# Minibinder variants against a Cryobacterium competence protein

The target was a competence protein from Cryobacterium.

Target sequence: MPSGVEQQQAQIAELARRIGQLASADRMTVVVAESLTAGRISQALGAAPDSSTWFGGGVIAYQPFTTYRLLGVQPGPVVSAECAEQMAKGVLESVGADASVAVTGVGGPGAEEGQPAGTVFISVGTRCGVRSFSYRFSGSPETVIALTTIRALTHLKNVLLD

Starting binder: SNEAGVLLTVQLSSDQFAYLLKKYKKSPLKLKEGHTINYNLSKKIVDGKLKVSIEVPFEVFDEELKKTGKSQAELSEDIEKAIEKLIKEAKKR

Backbone model:
Amino acid sequence: MPSGVEQQQAQIAELARRIGQLASADRMTVVVAESLTAGRISQALGAAPDSSTWFGGGVIAYQPFTTYRLLGVQPGPVVSAECAEQMAKGVLESVGADASVAVTGVGGPGAEEGQPAGTVFISVGTRCGVRSFSYRFSGSPETVIALTTIRALTHLKNVLLD
Amino acid sequence: SNEAGVLLTVQLSSDQFAYLLKKYKKSPLKLKEGHTINYNLSKKIVDGKLKVSIEVPFEVFDEELKKTGKSQAELSEDIEKAIEKLIKEAKKR
Repeated sequence: MPSGVEQQQAQIAELARRIGQLASADRMTVVVAESLTAGRISQALGAAPDSSTWFGGGVIAYQPFTTYRLLGVQPGPVVSAECAEQMAKGVLESVGADASVAVTGVGGPGAEEGQPAGTVFISVGTRCGVRSFSYRFSGSPETVIALTTIRALTHLKNVLLD
Repeated sequence: SNEAGVLLTVQLSSDQFAYLLKKYKKSPLKLKEGHTINYNLSKKIVDGKLKVSIEVPFEVFDEELKKTGKSQAELSEDIEKAIEKLIKEAKKR
């Protein structure tokens, strides 16, 4: 039987492939804004077939000033639903893309901004608005990051199915 | 832990929220396999827009994990699909 890591990697690859099919079919561009995942969502999308035709890229915002400056997020806490929503809107508008997904949170092992390890905020954006998700995942930083990647790709896929 | 296990927030109209409120008062959230799970429904105005939140608290989420043996990813997806179905129905209003 495949390991938990191999199962997660296969799921991530399949989600990215499905996103590419949906985006290509509707001639949509998708973009990402990443904090704690540090490019893992972008890597998955970039590795998918024909990604240059539908993947617009994104921003890795690993320090608050990058989030404020590049994504137009109002200064304040970055581990928050509001920050994730602004990140999704900001990257969408900056590129002029059709759909976006943004993630911020605490991978751990320690807390950040008074938020415990495993706290995750995900937002997806389109021209119609934003949809937001909040989680408290258990496990190692690697587990939190993997689950965040999977949920972010799932939500991006679902908004393209709308 | 008393944070959200799964929380979804979406912009809706007042009529769409009224639909969700009626469903909320009638039953818990229906998951696949005939199971139900308790959730909270709330709203607030942000920048003149109605933001509606549908939440399965972490304690409820954790108990369901123990009961079913599902992974966090599987249970999160089941709950999210049920919530998205409610939102899709509400958006027809």

All structures and binding outcomes here were predicted by computation, not measured.

## Trial 1

With p.Glu77Phe, predicted affinity fell sharply from that of the starting design. Glu77, in binder helix 3, had formed a salt bridge with target Arg151, and the mutant could not be placed reliably on the target. Replacing the carboxylate with a bulky, neutral ring probably removed an important anchor.

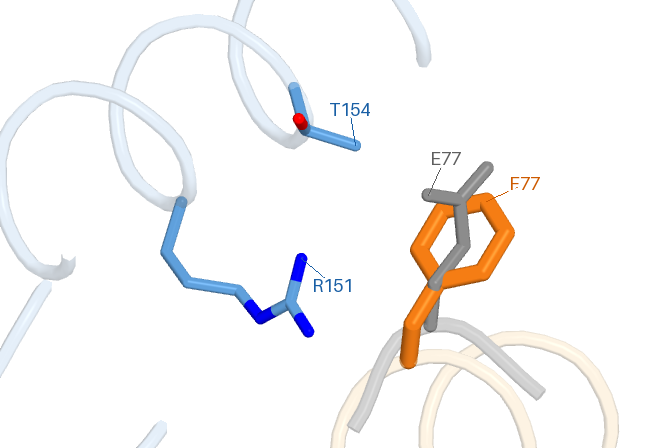
Binder p.Glu77Phe beside target Arg151 and Thr154, with the old side chain gray, the new one orange and target residues blue. Only one of the repeated predictions is pictured each time, with dashes for its possible hydrogen bonds; only those that persist from model to model count as bonds in the text.

## Trial 2

Predicted affinity rose with p.Asp62Glu, making this the best design so far. In binder helix 2, Asp62 had lacked a steady contact, whereas the longer glutamate just reached target Ser138. Elsewhere, binder Asn2 gained a hydrogen bond and packing with target Gln115, and binder Val6 settled against target Tyr135, so the benefit may have been indirect.

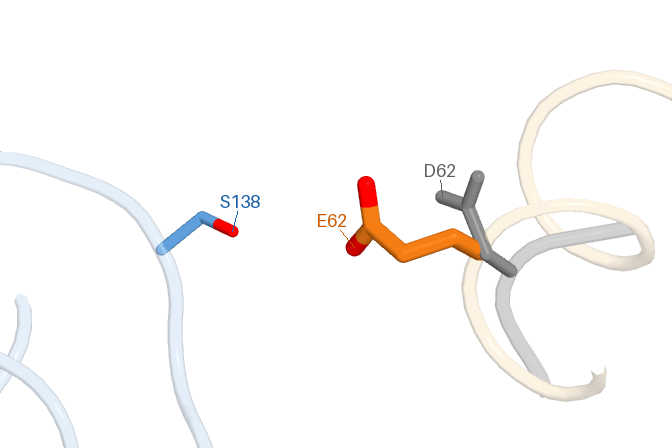
Binder p.Asp62Glu near target Ser138.

## Trial 3

The pair p.Leu8Phe + p.Glu77Arg had a strongly negative predicted effect. Leu8, in binder strand 1, had rested against target Arg131 and Phe133, while Glu77 had paired with target Arg151. No convincing complex emerged. Charge reversal was a plausible cause, but this trial could not separate the mutations.

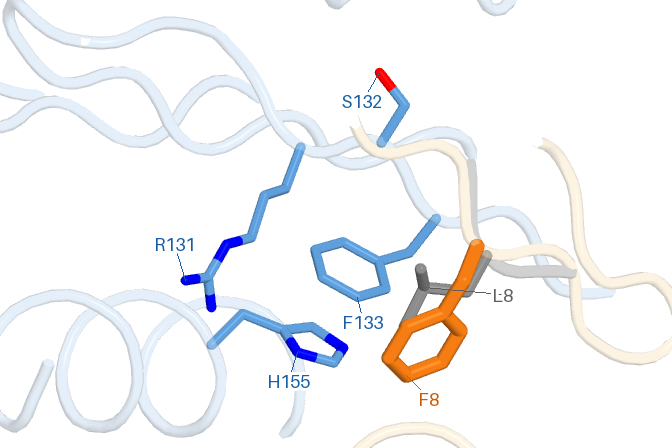
Binder p.Leu8Phe with target Arg131, Ser132, Phe133 and His155.

## Trial 4

The mutation p.Asn2Arg lowered predicted affinity. Asn2, in a binder loop, had hydrogen-bonded to target Gln115 and lain against it and Pro116. Arginine found no lasting partner, and a regained salt bridge between binder Glu3 and target Arg136 apparently did not compensate.

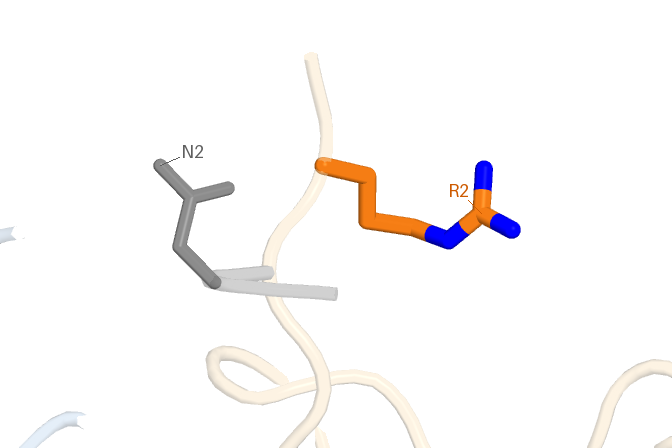
Binder p.Asn2Arg, with the old binder overlaid on the new pose and no target residue near enough to draw.

## Trial 5

After p.Leu7Tyr, predicted affinity dropped steeply. Leu7, in binder strand 1, had packed against target Ser134 and shared a backbone hydrogen bond with it. With tyrosine, the binding mode became uncertain, perhaps because the rigid ring fitted poorly where the strands met.

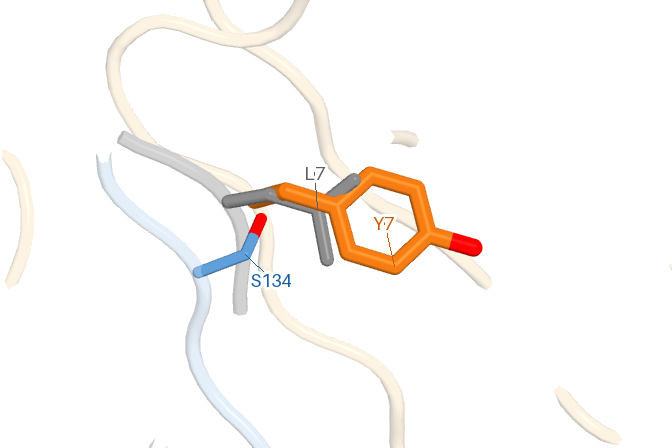
Binder p.Leu7Tyr beside target Ser134.

## Trial 6

On its own, p.Glu77Arg caused a large fall in predicted affinity. It put a positive charge where binder Glu77 had bridged to target Arg151, and no dependable pose remained. Since both phenylalanine and arginine fared badly, losing the acid seemed the common problem.

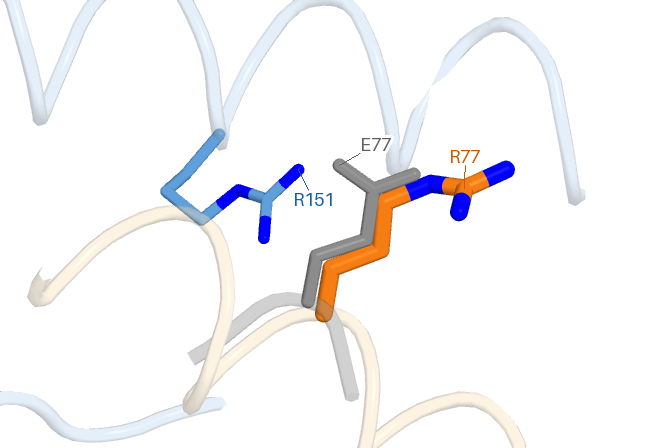
Binder p.Glu77Arg beside target Arg151.

## Trial 7

With p.Leu7Lys, predicted affinity rose sharply, and the mutation was carried forward. Binder Lys7 kept leucine's backbone hydrogen bond and packing with target Ser134, while binder Asn2 lost its hold on target Gln115. Lysine's flexibility and water-friendly tip may have suited the site, but the contacts did not explain the gain.

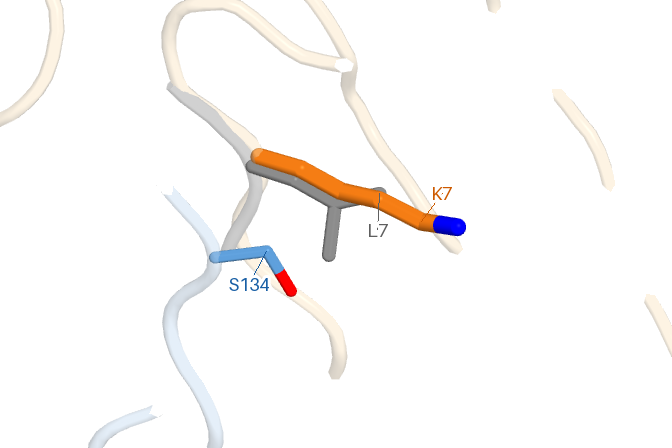
Binder p.Leu7Lys beside target Ser134.

## Trial 8

For p.Thr9Ser + p.Glu80Tyr, the predicted effect was strongly negative. Binder Ser9 preserved the backbone hydrogen bond to target Ser132. In binder helix 3, Glu80 had formed a salt bridge with target Arg151 and a hydrogen bond with target Tyr135. Tyr80 lost both, instead lying against target Phe133 and His155 and hydrogen-bonding to target Asn158. The missing acid was the likelier cause, although threonine's greater preference for strands could also have mattered.

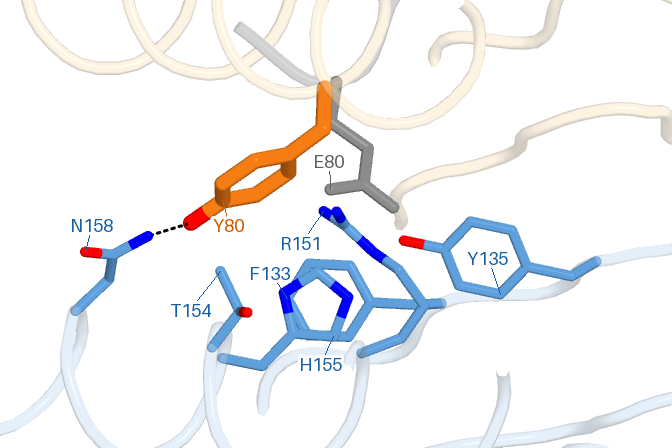
Binder p.Glu80Tyr among target Phe133, Tyr135, Arg151, Thr154, His155 and Asn158.

## Trial 9

Predicted affinity fell with p.Leu8His. Like leucine, binder His8 leaned on target Phe133, but it gained no hydrogen bond to the target. A polar ring without a partner was presumably a poor exchange for a hydrophobic side chain.

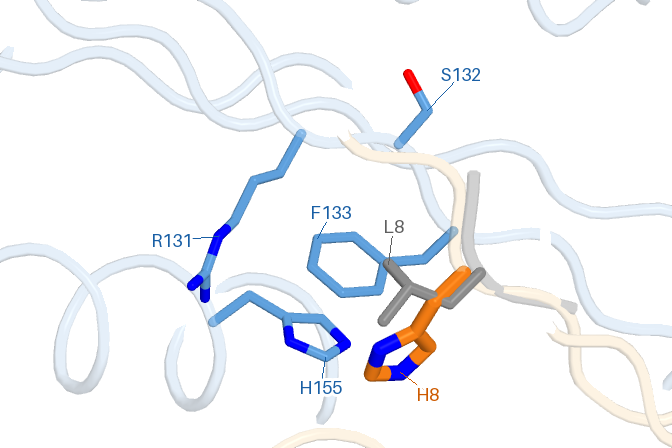
Binder p.Leu8His with target Arg131, Ser132, Phe133 and His155.

## Trial 10

The mutation p.Ala73Ile had a negative predicted effect. Ala73, in binder helix 3, had only grazed target Leu147, whereas isoleucine pressed against target Leu147, Ile150 and Arg151. The extra packing brought no benefit, possibly because the branched side chain crowded the helix near Arg151.

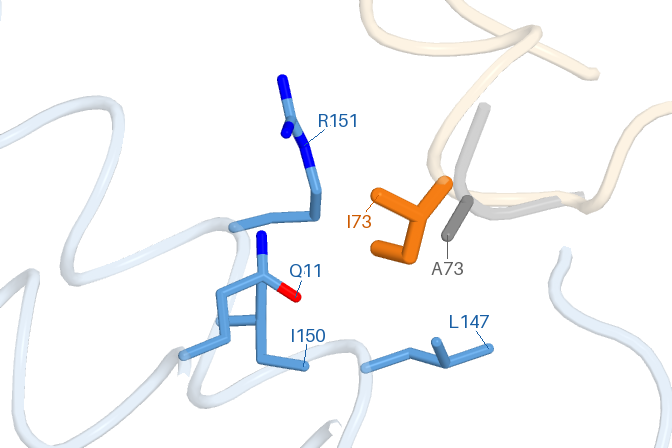
Binder p.Ala73Ile with target Gln11, Leu147, Ile150 and Arg151.

## Trial 11

Introducing p.Gln72Asp sent predicted affinity far lower. Gln72, in binder helix 3, had nestled against target Phe137, Ser138 and Leu147 and hydrogen-bonded to the Ser138 backbone. The mutant gave no trustworthy arrangement. Aspartate, being shorter, charged and without a side-chain hydrogen bond donor, probably could not fill that role.

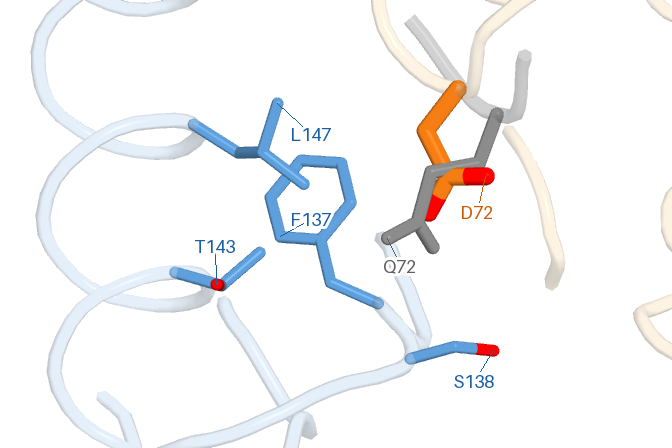
Binder p.Gln72Asp with target Phe137, Ser138, Thr143 and Leu147.

## Trial 12

Together, p.Glu80Asp + p.Glu84Asp raised predicted affinity, and both entered the best design so far. In binder helix 3, Asp80 retained glutamate's contacts, adding a hydrogen bond to target His155 and packing against target Arg151. Asp84 kept the salt bridge to target Arg131.

Binder Gly5 also gained a backbone hydrogen bond with target Arg136, while binder Val10 and Ser76 met target Arg131 and Tyr135, respectively. Shorter acids may have allowed a closer fit without sacrificing charge pairing, though neither mutation was tested alone.

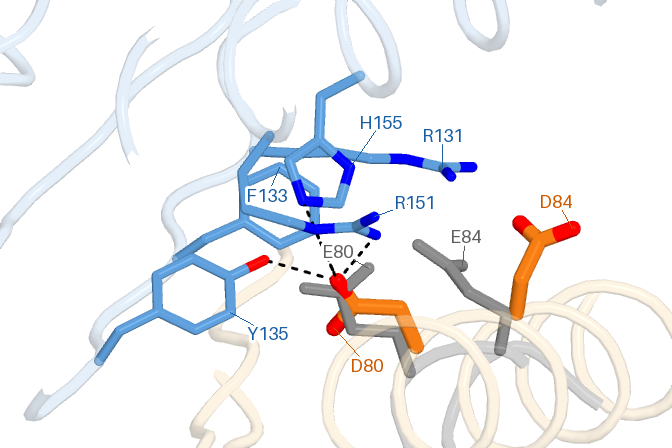
Binder p.Glu80Asp + p.Glu84Asp with target Arg131, Phe133, Tyr135, Arg151 and His155.

## Trial 13

A large fall in predicted affinity followed p.Gly5Glu. In binder strand 1, glutamate touched target Arg136 but lost glycine's backbone hydrogen bond to it. Binder Ser76 also left target Tyr135, although binder Lys88 gained a salt bridge with target Asp162. Adding a side chain here may have disturbed how the strand sat.

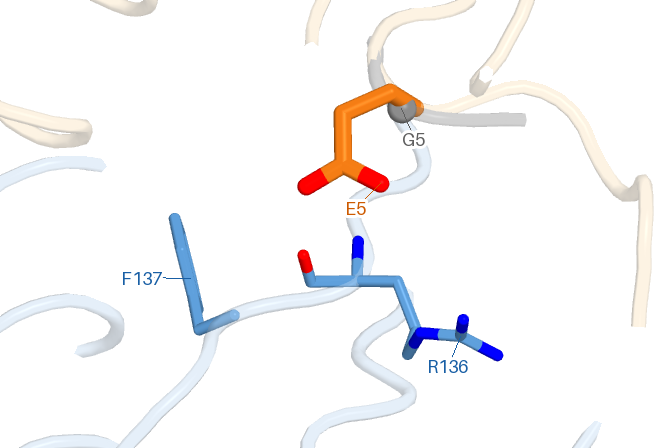
Binder p.Gly5Glu beside target Arg136 and Phe137.

## Trial 14

The combination p.Lys7Ile + p.Glu62Met greatly reduced predicted affinity. Binder Ile7 maintained the backbone hydrogen bond with target Ser134, and Met62, like glutamate, only brushed target Ser138. Binder Val10 lost its packing against target Arg131. These small changes hardly explained the drop, which could not be assigned to either mutation.

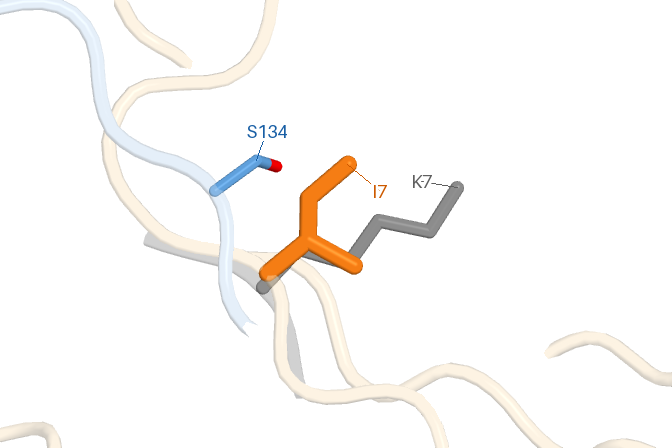
Binder p.Lys7Ile beside target Ser134.

## Trial 15

Predicted affinity was essentially unchanged by p.Val10Ala, so valine stayed. In binder strand 1, alanine scarcely reached target Arg131, against which valine had packed. Binder Leu8 picked up contact with that arginine, perhaps offsetting the loss.

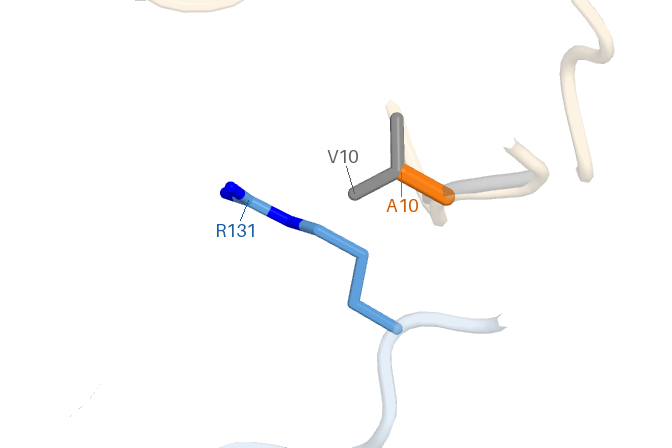
Binder p.Val10Ala beside target Arg131.

## Trial 16

Tried again on the best design so far, p.Leu8His had a positive predicted effect and was kept. Binder His8 still lay against target Phe133, but now also hydrogen-bonded to target Arg131. Binder Lys91 no longer sat near that arginine's like charge, while binder Gly5 lost its backbone bond to target Arg136.

The binder differed from that of trial 9 only by Asp80 and Asp84, which may have positioned the interface so that histidine could find a polar partner.

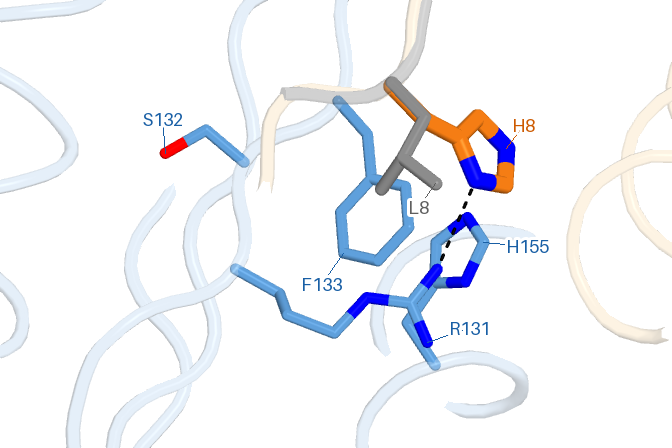
Binder p.Leu8His with target Arg131, Ser132, Phe133 and His155.

## Trial 17

The predicted effect of p.His8Gln was roughly neutral, and histidine was retained. Binder Gln8 reproduced the hydrogen bond to target Arg131 and the packing against target Phe133, suggesting that a ring was unnecessary. Binder Gly5 recovered its bond to target Arg136, but binder Lys91 again approached target Arg131.

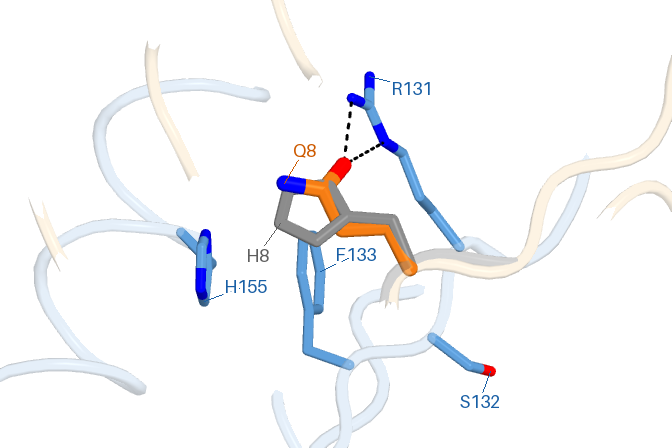
Binder p.His8Gln with target Arg131, Ser132, Phe133 and His155.

## The best design and what the target wants

The best design came from trial 16 and carried p.Leu7Lys + p.Leu8His + p.Asp62Glu + p.Glu80Asp + p.Glu84Asp. Its predicted affinity was far above that of the start, and its interface was modelled with confidence.

Final binder: SNEAGVKHTVQLSSDQFAYLLKKYKKSPLKLKEGHTINYNLSKKIVDGKLKVSIEVPFEVFEEELKKTGKSQAELSEDIDKAIDKLIKEAKKR

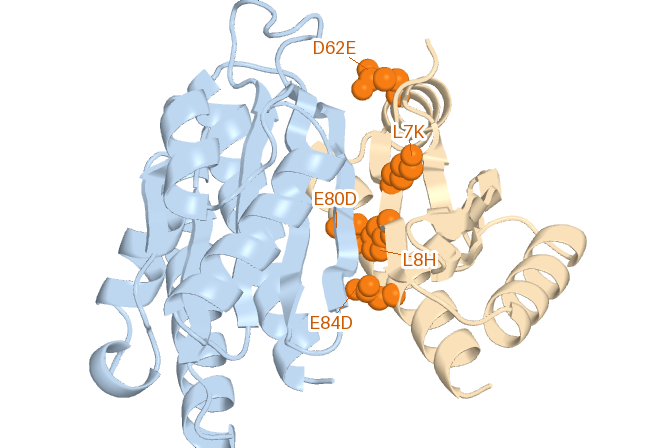
The whole final complex, with the target pale blue, the binder pale orange and side chains differing from the start as orange spheres.

The predictions favored a binder strand pairing with target Ser134 and Ser132 through the backbones of positions 7 and 9. Along that strand, they preferred glycine to glutamate at 5 and lysine at 7. Once Asp80 and Asp84 were present, position 8 did best with histidine or glutamine, able both to pack against target Phe133 and to hydrogen-bond to target Arg131.

On binder helix 3, they favored acids facing the target's arginines: Glu77 and Asp80 toward Arg151, and Asp84 toward Arg131. They also preferred glutamine's neutral amide at 72, a small residue at 73 and, in helix 2, glutamate over aspartate at 62.

The changes to avoid, by these predictions, were removing the acid at 77 and probably at 80, placing aspartate at 72 or tyrosine at 7, and adding bulk at 5 or 73.